Interviewer: What chemical problem does this site pose?

Designer: The target, a DUF3299 domain-containing protein from Gammaproteobacteria, mixes acidic side chains with exposed phenylalanines and a strand edge. A binder has to cover the greasy rings while leaving nearby charges paired or wet. All the structures and binding effects here are computed predictions, not laboratory measurements.

Interviewer: The target sequence is: MIRIAHLSAMLIFFSLNSIVNAVASGYKATEEDFVRWENAWDSLIPPGTYDFVPKDFHFELLFNPTFQSQLDEAGKVIDPSLEGQSVEIAGFMVPIEVRGEKVSQFLLVPEAGQCIHVPPPPLNQTLLVDTTTAPTPLRDLYQPIIVSGRLSVGSQSFDIADSGYSLVASEITTLNLGEDMIPVVPGADGDR

The starting antibody Fv is: VH: DVQLKQSGSSLVQPSQSLSVTCTVSGFSLNVYAVHWVRQSPGKGLEWLGVIDRKDIRIYNAAFISRLSITKDNSKSQVFFKMNSLQARDTAIYYCARDLGPGRLSLTMAYWGQGTSVTVSS VL: DIQVTQTPSSLSASLGGKVTITCKTSQDIDNKLAWYQHKPGKGPRLLIHYASRLQPGIPSRFSGSGSGRDYSFSISNLEPEDIATYYCLQTDSQPTFGGGTKLEIK

With H: for heavy, L: for light and sequential numbering along each chain, how do they meet?

Designer: CDR-H2 pairs with the target strand around F57. Both antibody chains surround target F59, and CDR-H1 and CDR-H3 approach the helix bearing target F34.

Interviewer: Up, down or flat: predicted binding after H:R53I with H:L106I?

Designer: Flat. H:R53 in CDR-H2 gives up its salt bridge to target E38, and position 106 in CDR-H3 lets go of target F59. The antibody repositions, which may compensate. We keep the starting design.

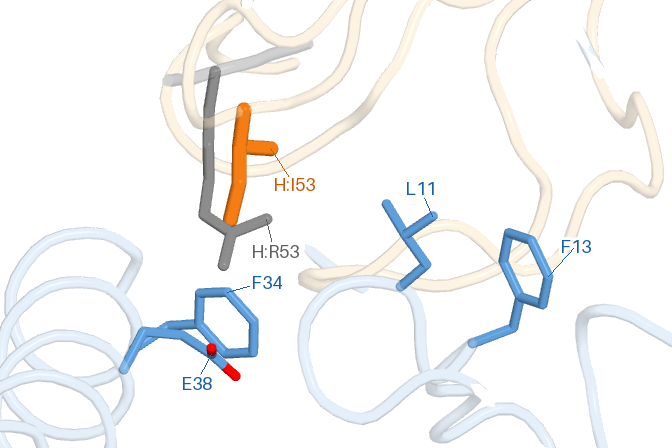
H:R53I near target F34 and E38, with the old side chain gray, the new one orange and target residues blue. Each close-up shows one of several predicted models, with close polar atoms joined by dashes; only those that persist from model to model count as bonds in the text.

Interviewer: Which direction does predicted binding move with L:D30E?

Designer: Nowhere. This CDR-L1 aspartate only grazes target R3, and the longer glutamate finds no lasting partner. We leave it out.

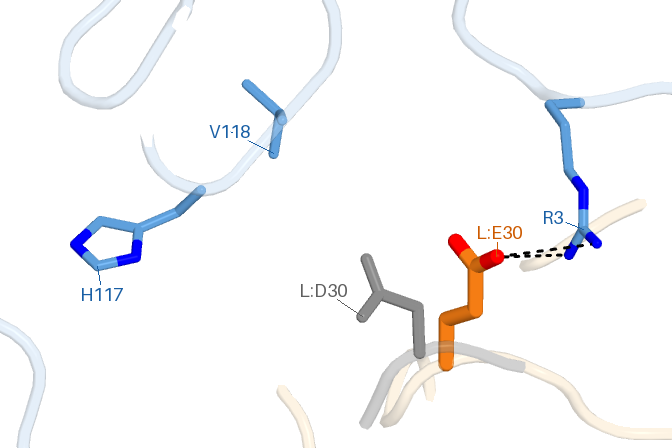
L:D30E with target R3, H117 and V118.

Interviewer: Is binding predicted to be enhanced by the L:S52M variant?

Designer: No, essentially unaltered. The CDR-L2 serine has no regular contact, while methionine reaches target D189. A greasy chain probably gains little against a carboxylate, and serine stays.

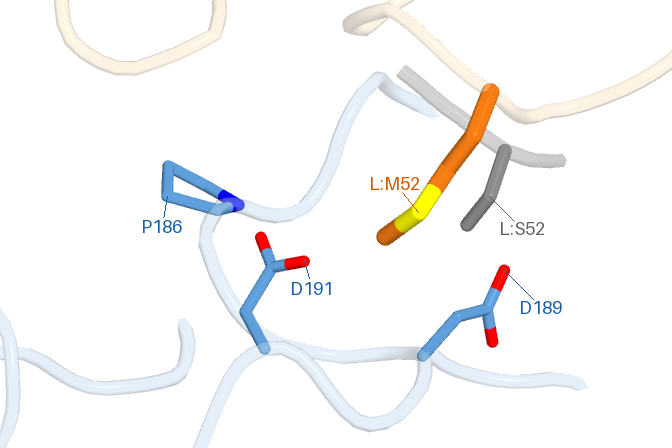
L:S52M with target P186, D189 and D191.

Interviewer: Up, down or flat for H:P101I together with L:D92E?

Designer: Up, in the prediction, making this the current lead. In CDR-H3, proline contacts target F34 and M181, while isoleucine keeps only F34. In CDR-L3, position 92 trades glancing contacts with target I2 and R3 for one with I4. The binding geometry changes too. These contacts don't explain the gain, and neither mutation can take the credit alone.

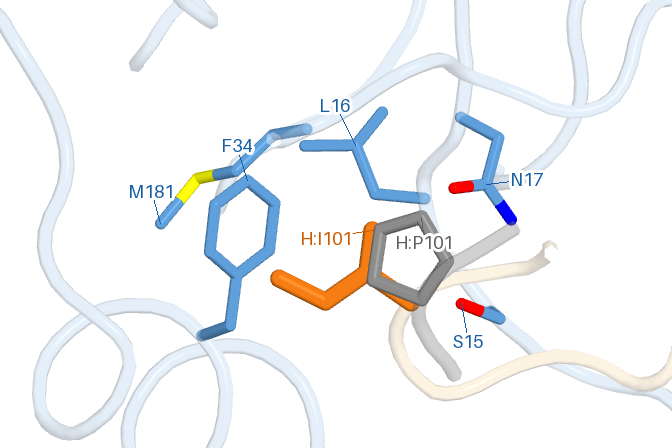
H:P101I with target F34 and M181.

Interviewer: Which way does predicted binding go with H:I58A and L:D30I?

Designer: It stays flat. Alanine in CDR-H2 retains target F57 and F59 but loses H58, while the light-chain isoleucine meets target V118 instead of skimming R192. As the complex adjusts, H:R103 takes over target E38 from H:R53. Gains and losses may cancel, and neither mutation is kept.

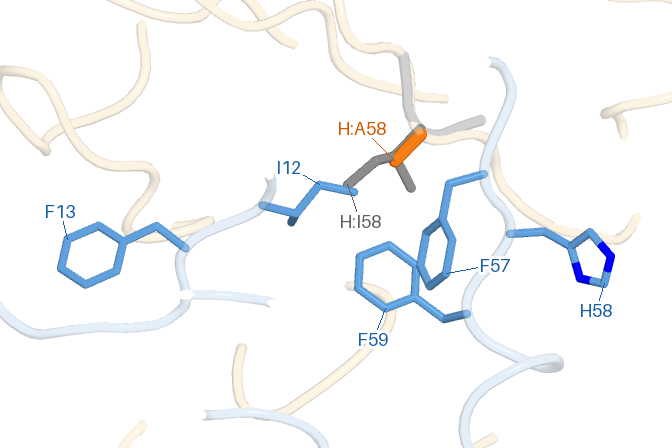
H:I58A with target F57, H58 and F59.

Interviewer: Do H:I101T and L:R53V enhance predicted binding?

Designer: No, it's much the same. Threonine, branched like isoleucine, still rests against target F34, and valine in CDR-L2 drops a faint contact with target A188. Position 101 seems to tolerate some polarity, but the current lead stands.

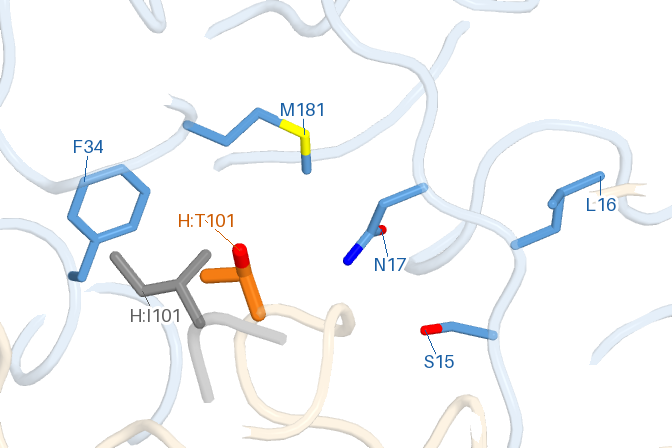
H:I101T with target F34 and M181.

Interviewer: Up, down or flat: predicted binding after L:D28P?

Designer: Flat. Neither aspartate nor proline engages the target from this CDR-L1 position, which may be why the change matters so little. We pass on it.

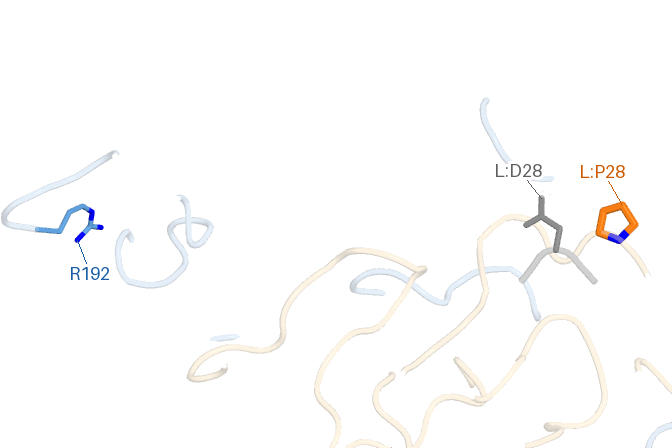
L:D28P with target R192.

Interviewer: Where does L:S93G move predicted binding?

Designer: Nowhere. The CDR-L3 serine brushes target F59, and glycine brushes both F59 and F63. The hydroxyl appears dispensable, but removing it earns no place in the design.

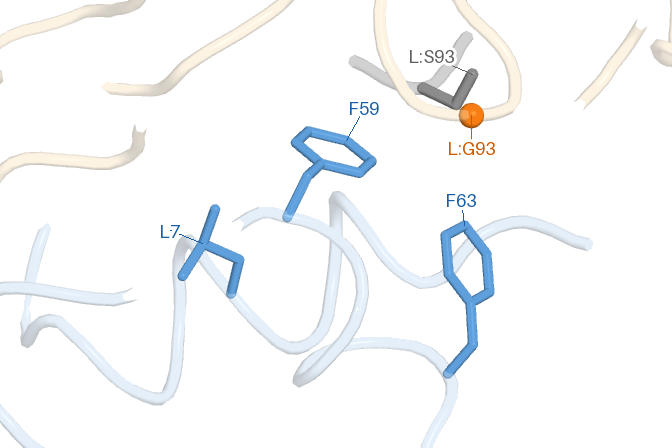
L:S93G with target L7, F59 and F63.

Interviewer: Is the L:D30S variant predicted to bind better?

Designer: No, about equally, so aspartate remains. Serine loses a marginal contact with target R192. Acidic, hydrophobic and small polar replacements have all made little difference here, suggesting a peripheral position.

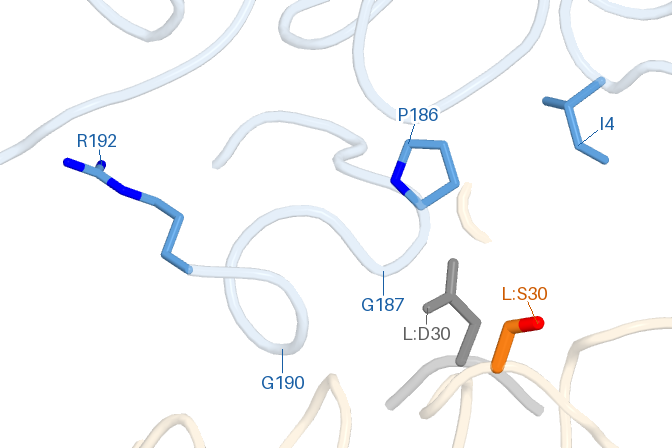
L:D30S with target I4, P186 and R192.

Interviewer: Up, down or flat for H:G102Y?

Designer: Down, by the prediction, so we discard it. This CDR-H3 glycine skims target F14 and S15. Tyrosine lies against target V35 and E38 and hydrogen-bonds to N39 and D42, while H:R103 gains a salt bridge to E38. That looks attractive, but the antibody moves, and accommodating the large ring may cost more than those contacts repay.

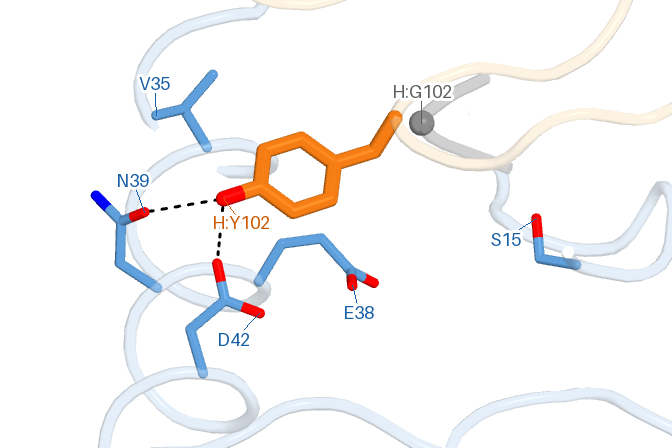
H:G102Y with target V35, E38, N39 and D42.

Interviewer: Which direction does predicted binding take with H:G26Y plus H:S28R?

Designer: Downward, and both are dropped. In CDR-H1, tyrosine grazes target E31 where glycine made no contact. Arginine turns serine's light touch on E31 into salt bridges with target E31 and E32. However, H:K54 loses its backbone hydrogen bond to target K55. Exposed ion pairs often yield little, and replacing glycine may strain the loop, but this round can't separate the causes.

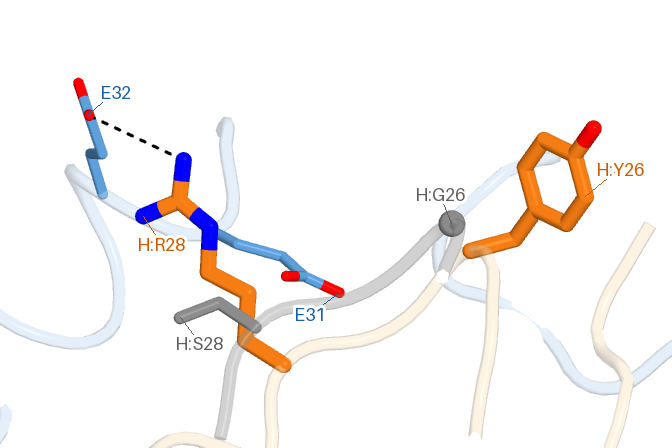
H:S28R and H:G26Y with target E31 and E32.

Interviewer: Is binding predicted to be enhanced by H:G102V?

Designer: Yes, enhanced, and this becomes the current lead. Where glycine hardly met the target, valine nestles against F34, V35 and E38 on its helix. H:R103 takes over the salt bridge to target E38 from H:R53, and H:Y59 loses its hydrogen bond to target D56. Tyrosine also brought H:R103 to E38, so the likelier advantage is a compact hydrophobic side chain that fits the space.

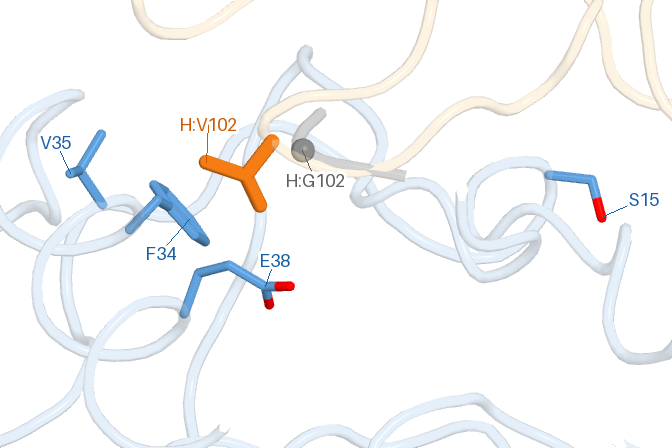
H:G102V with target F34, V35 and E38.

Interviewer: Up, down or flat: predicted binding after L:S93G on this background?

Designer: Flat again. Serine now lightly touches target M10 and F59, and glycine only F59. Little seems to be at stake, and we retain serine.

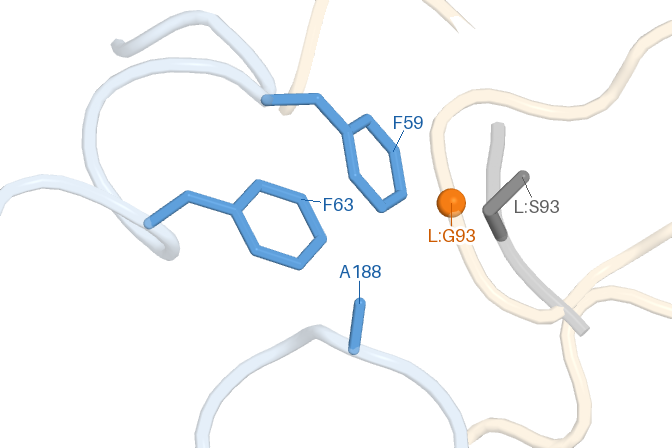
L:S93G with target F59, F63 and A188.

Interviewer: How does predicted binding move with L:E92G?

Designer: It holds level. Glycine loses glutamate's fleeting contact with target M10. Glutamate stays, though its side chain apparently contributes little in the current lead.

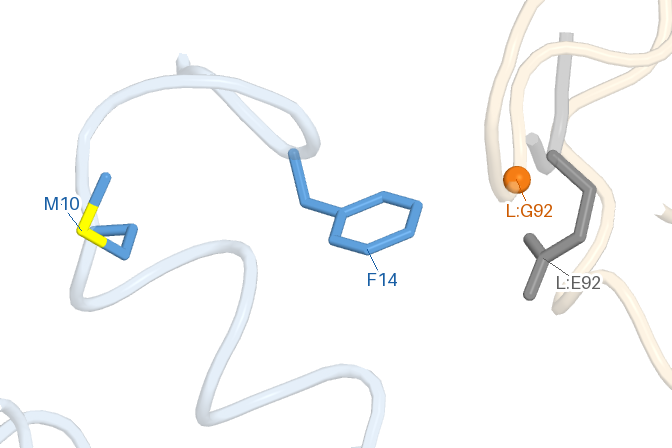
L:E92G with target M10 and F14.

Interviewer: Do H:Y32F and H:Y59F together enhance predicted binding?

Designer: No, it's essentially unaltered. In CDR-H1, position 32 goes from brushing target E31 and D180 to leaning on E31. In CDR-H2, position 59 keeps its contact with target D56 and its backbone pairing with target F57, neither of which needs a hydroxyl. Both tyrosines stay.

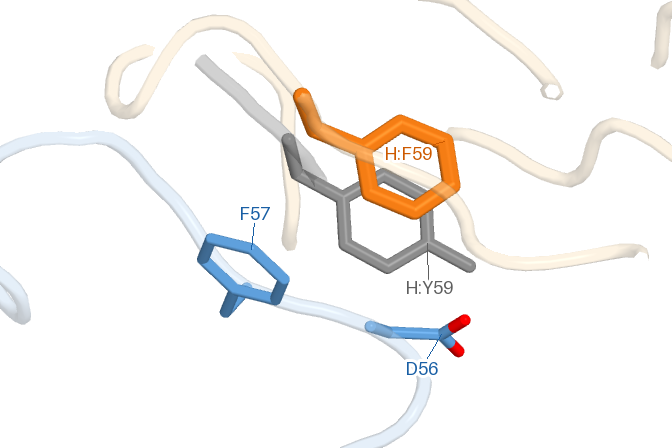
H:Y59F with target D56 and F57.

Interviewer: Up, down or flat for L:R53Q?

Designer: Flat, as modelled, so it isn't adopted. Arginine glances off target F14 and glutamine off target P186. As with valine earlier, removing this CDR-L2 charge seems to matter little.

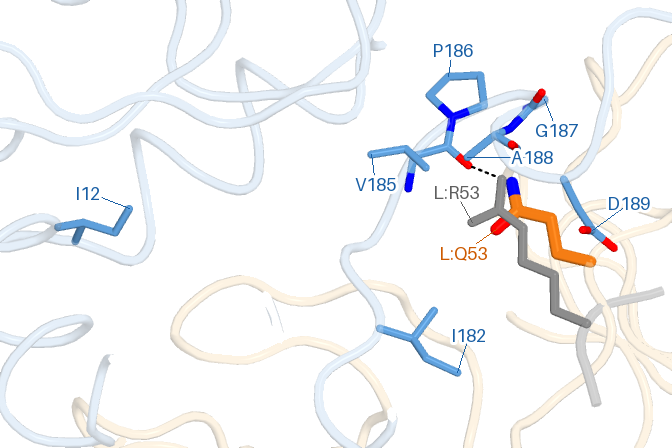
L:R53Q with target V185, P186 and D189.

Interviewer: Which direction does predicted binding move with L:Q94F?

Designer: Upward, and we keep it. Both residues sit against target F59 from CDR-L3, and the antibody settles differently. Replacing a polar amide with an aromatic ring plausibly completes a hydrophobic pocket with H:W47, H:I58, H:L106 and L:P95.

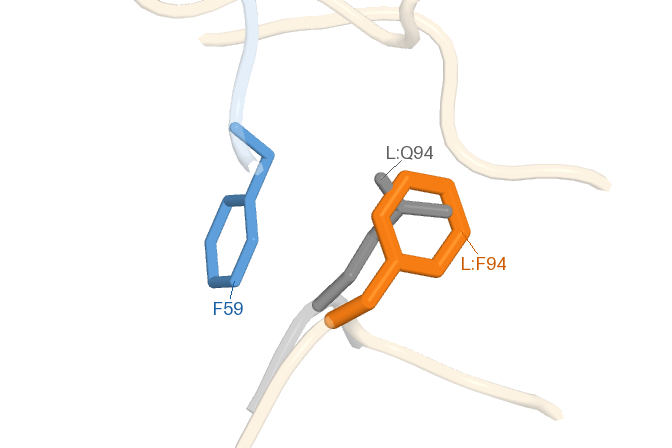
L:Q94F with target F59.

Interviewer: Which design is best overall?

Designer: The one carrying H:P101I, H:G102V, L:D92E and L:Q94F. It is predicted to bind far better than the start, with a confidently modelled interface.

Its sequence is: VH: DVQLKQSGSSLVQPSQSLSVTCTVSGFSLNVYAVHWVRQSPGKGLEWLGVIDRKDIRIYNAAFISRLSITKDNSKSQVFFKMNSLQARDTAIYYCARDLGIVRLSLTMAYWGQGTSVTVSS VL: DIQVTQTPSSLSASLGGKVTITCKTSQDIDNKLAWYQHKPGKGPRLLIHYASRLQPGIPSRFSGSGSGRDYSFSISNLEPEDIATYYCLQTESFPTFGGGTKLEIK

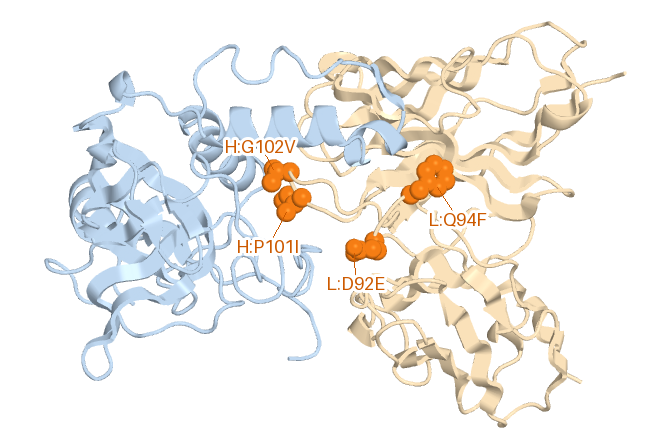
The whole final complex, with the target pale blue, the binder pale orange and side chains that differ from the start as orange spheres.

Interviewer: So what does this target want from a binder?

Designer: The predictions favor hydrophobic cover for its phenylalanines. Target F59 suits an aromatic residue at L:94, supported by H:W47, H:I58, H:L106 and L:P95. Target F34 and V35 suit a compact hydrophobe at H:102, beside a branched residue at H:101.

The best model also pairs the backbones of H:R57 and H:Y59 with the target strand, with H:I56 and H:I64 covering target F57. Basic residues meet the target's acids: H:R53 and H:K54 at D42, H:R57 at D56, and H:R103 at E38 and E111. Most of those contacts were never tested individually.

The predictions argue against a bulky tyrosine at H:102 and against combining H:G26Y with H:S28R, even though both changes add contacts. They offer little reward for the changes tried at L:28, L:30, L:52, L:53 and L:93, and instead favor a close nonpolar fit around target F34 and F59.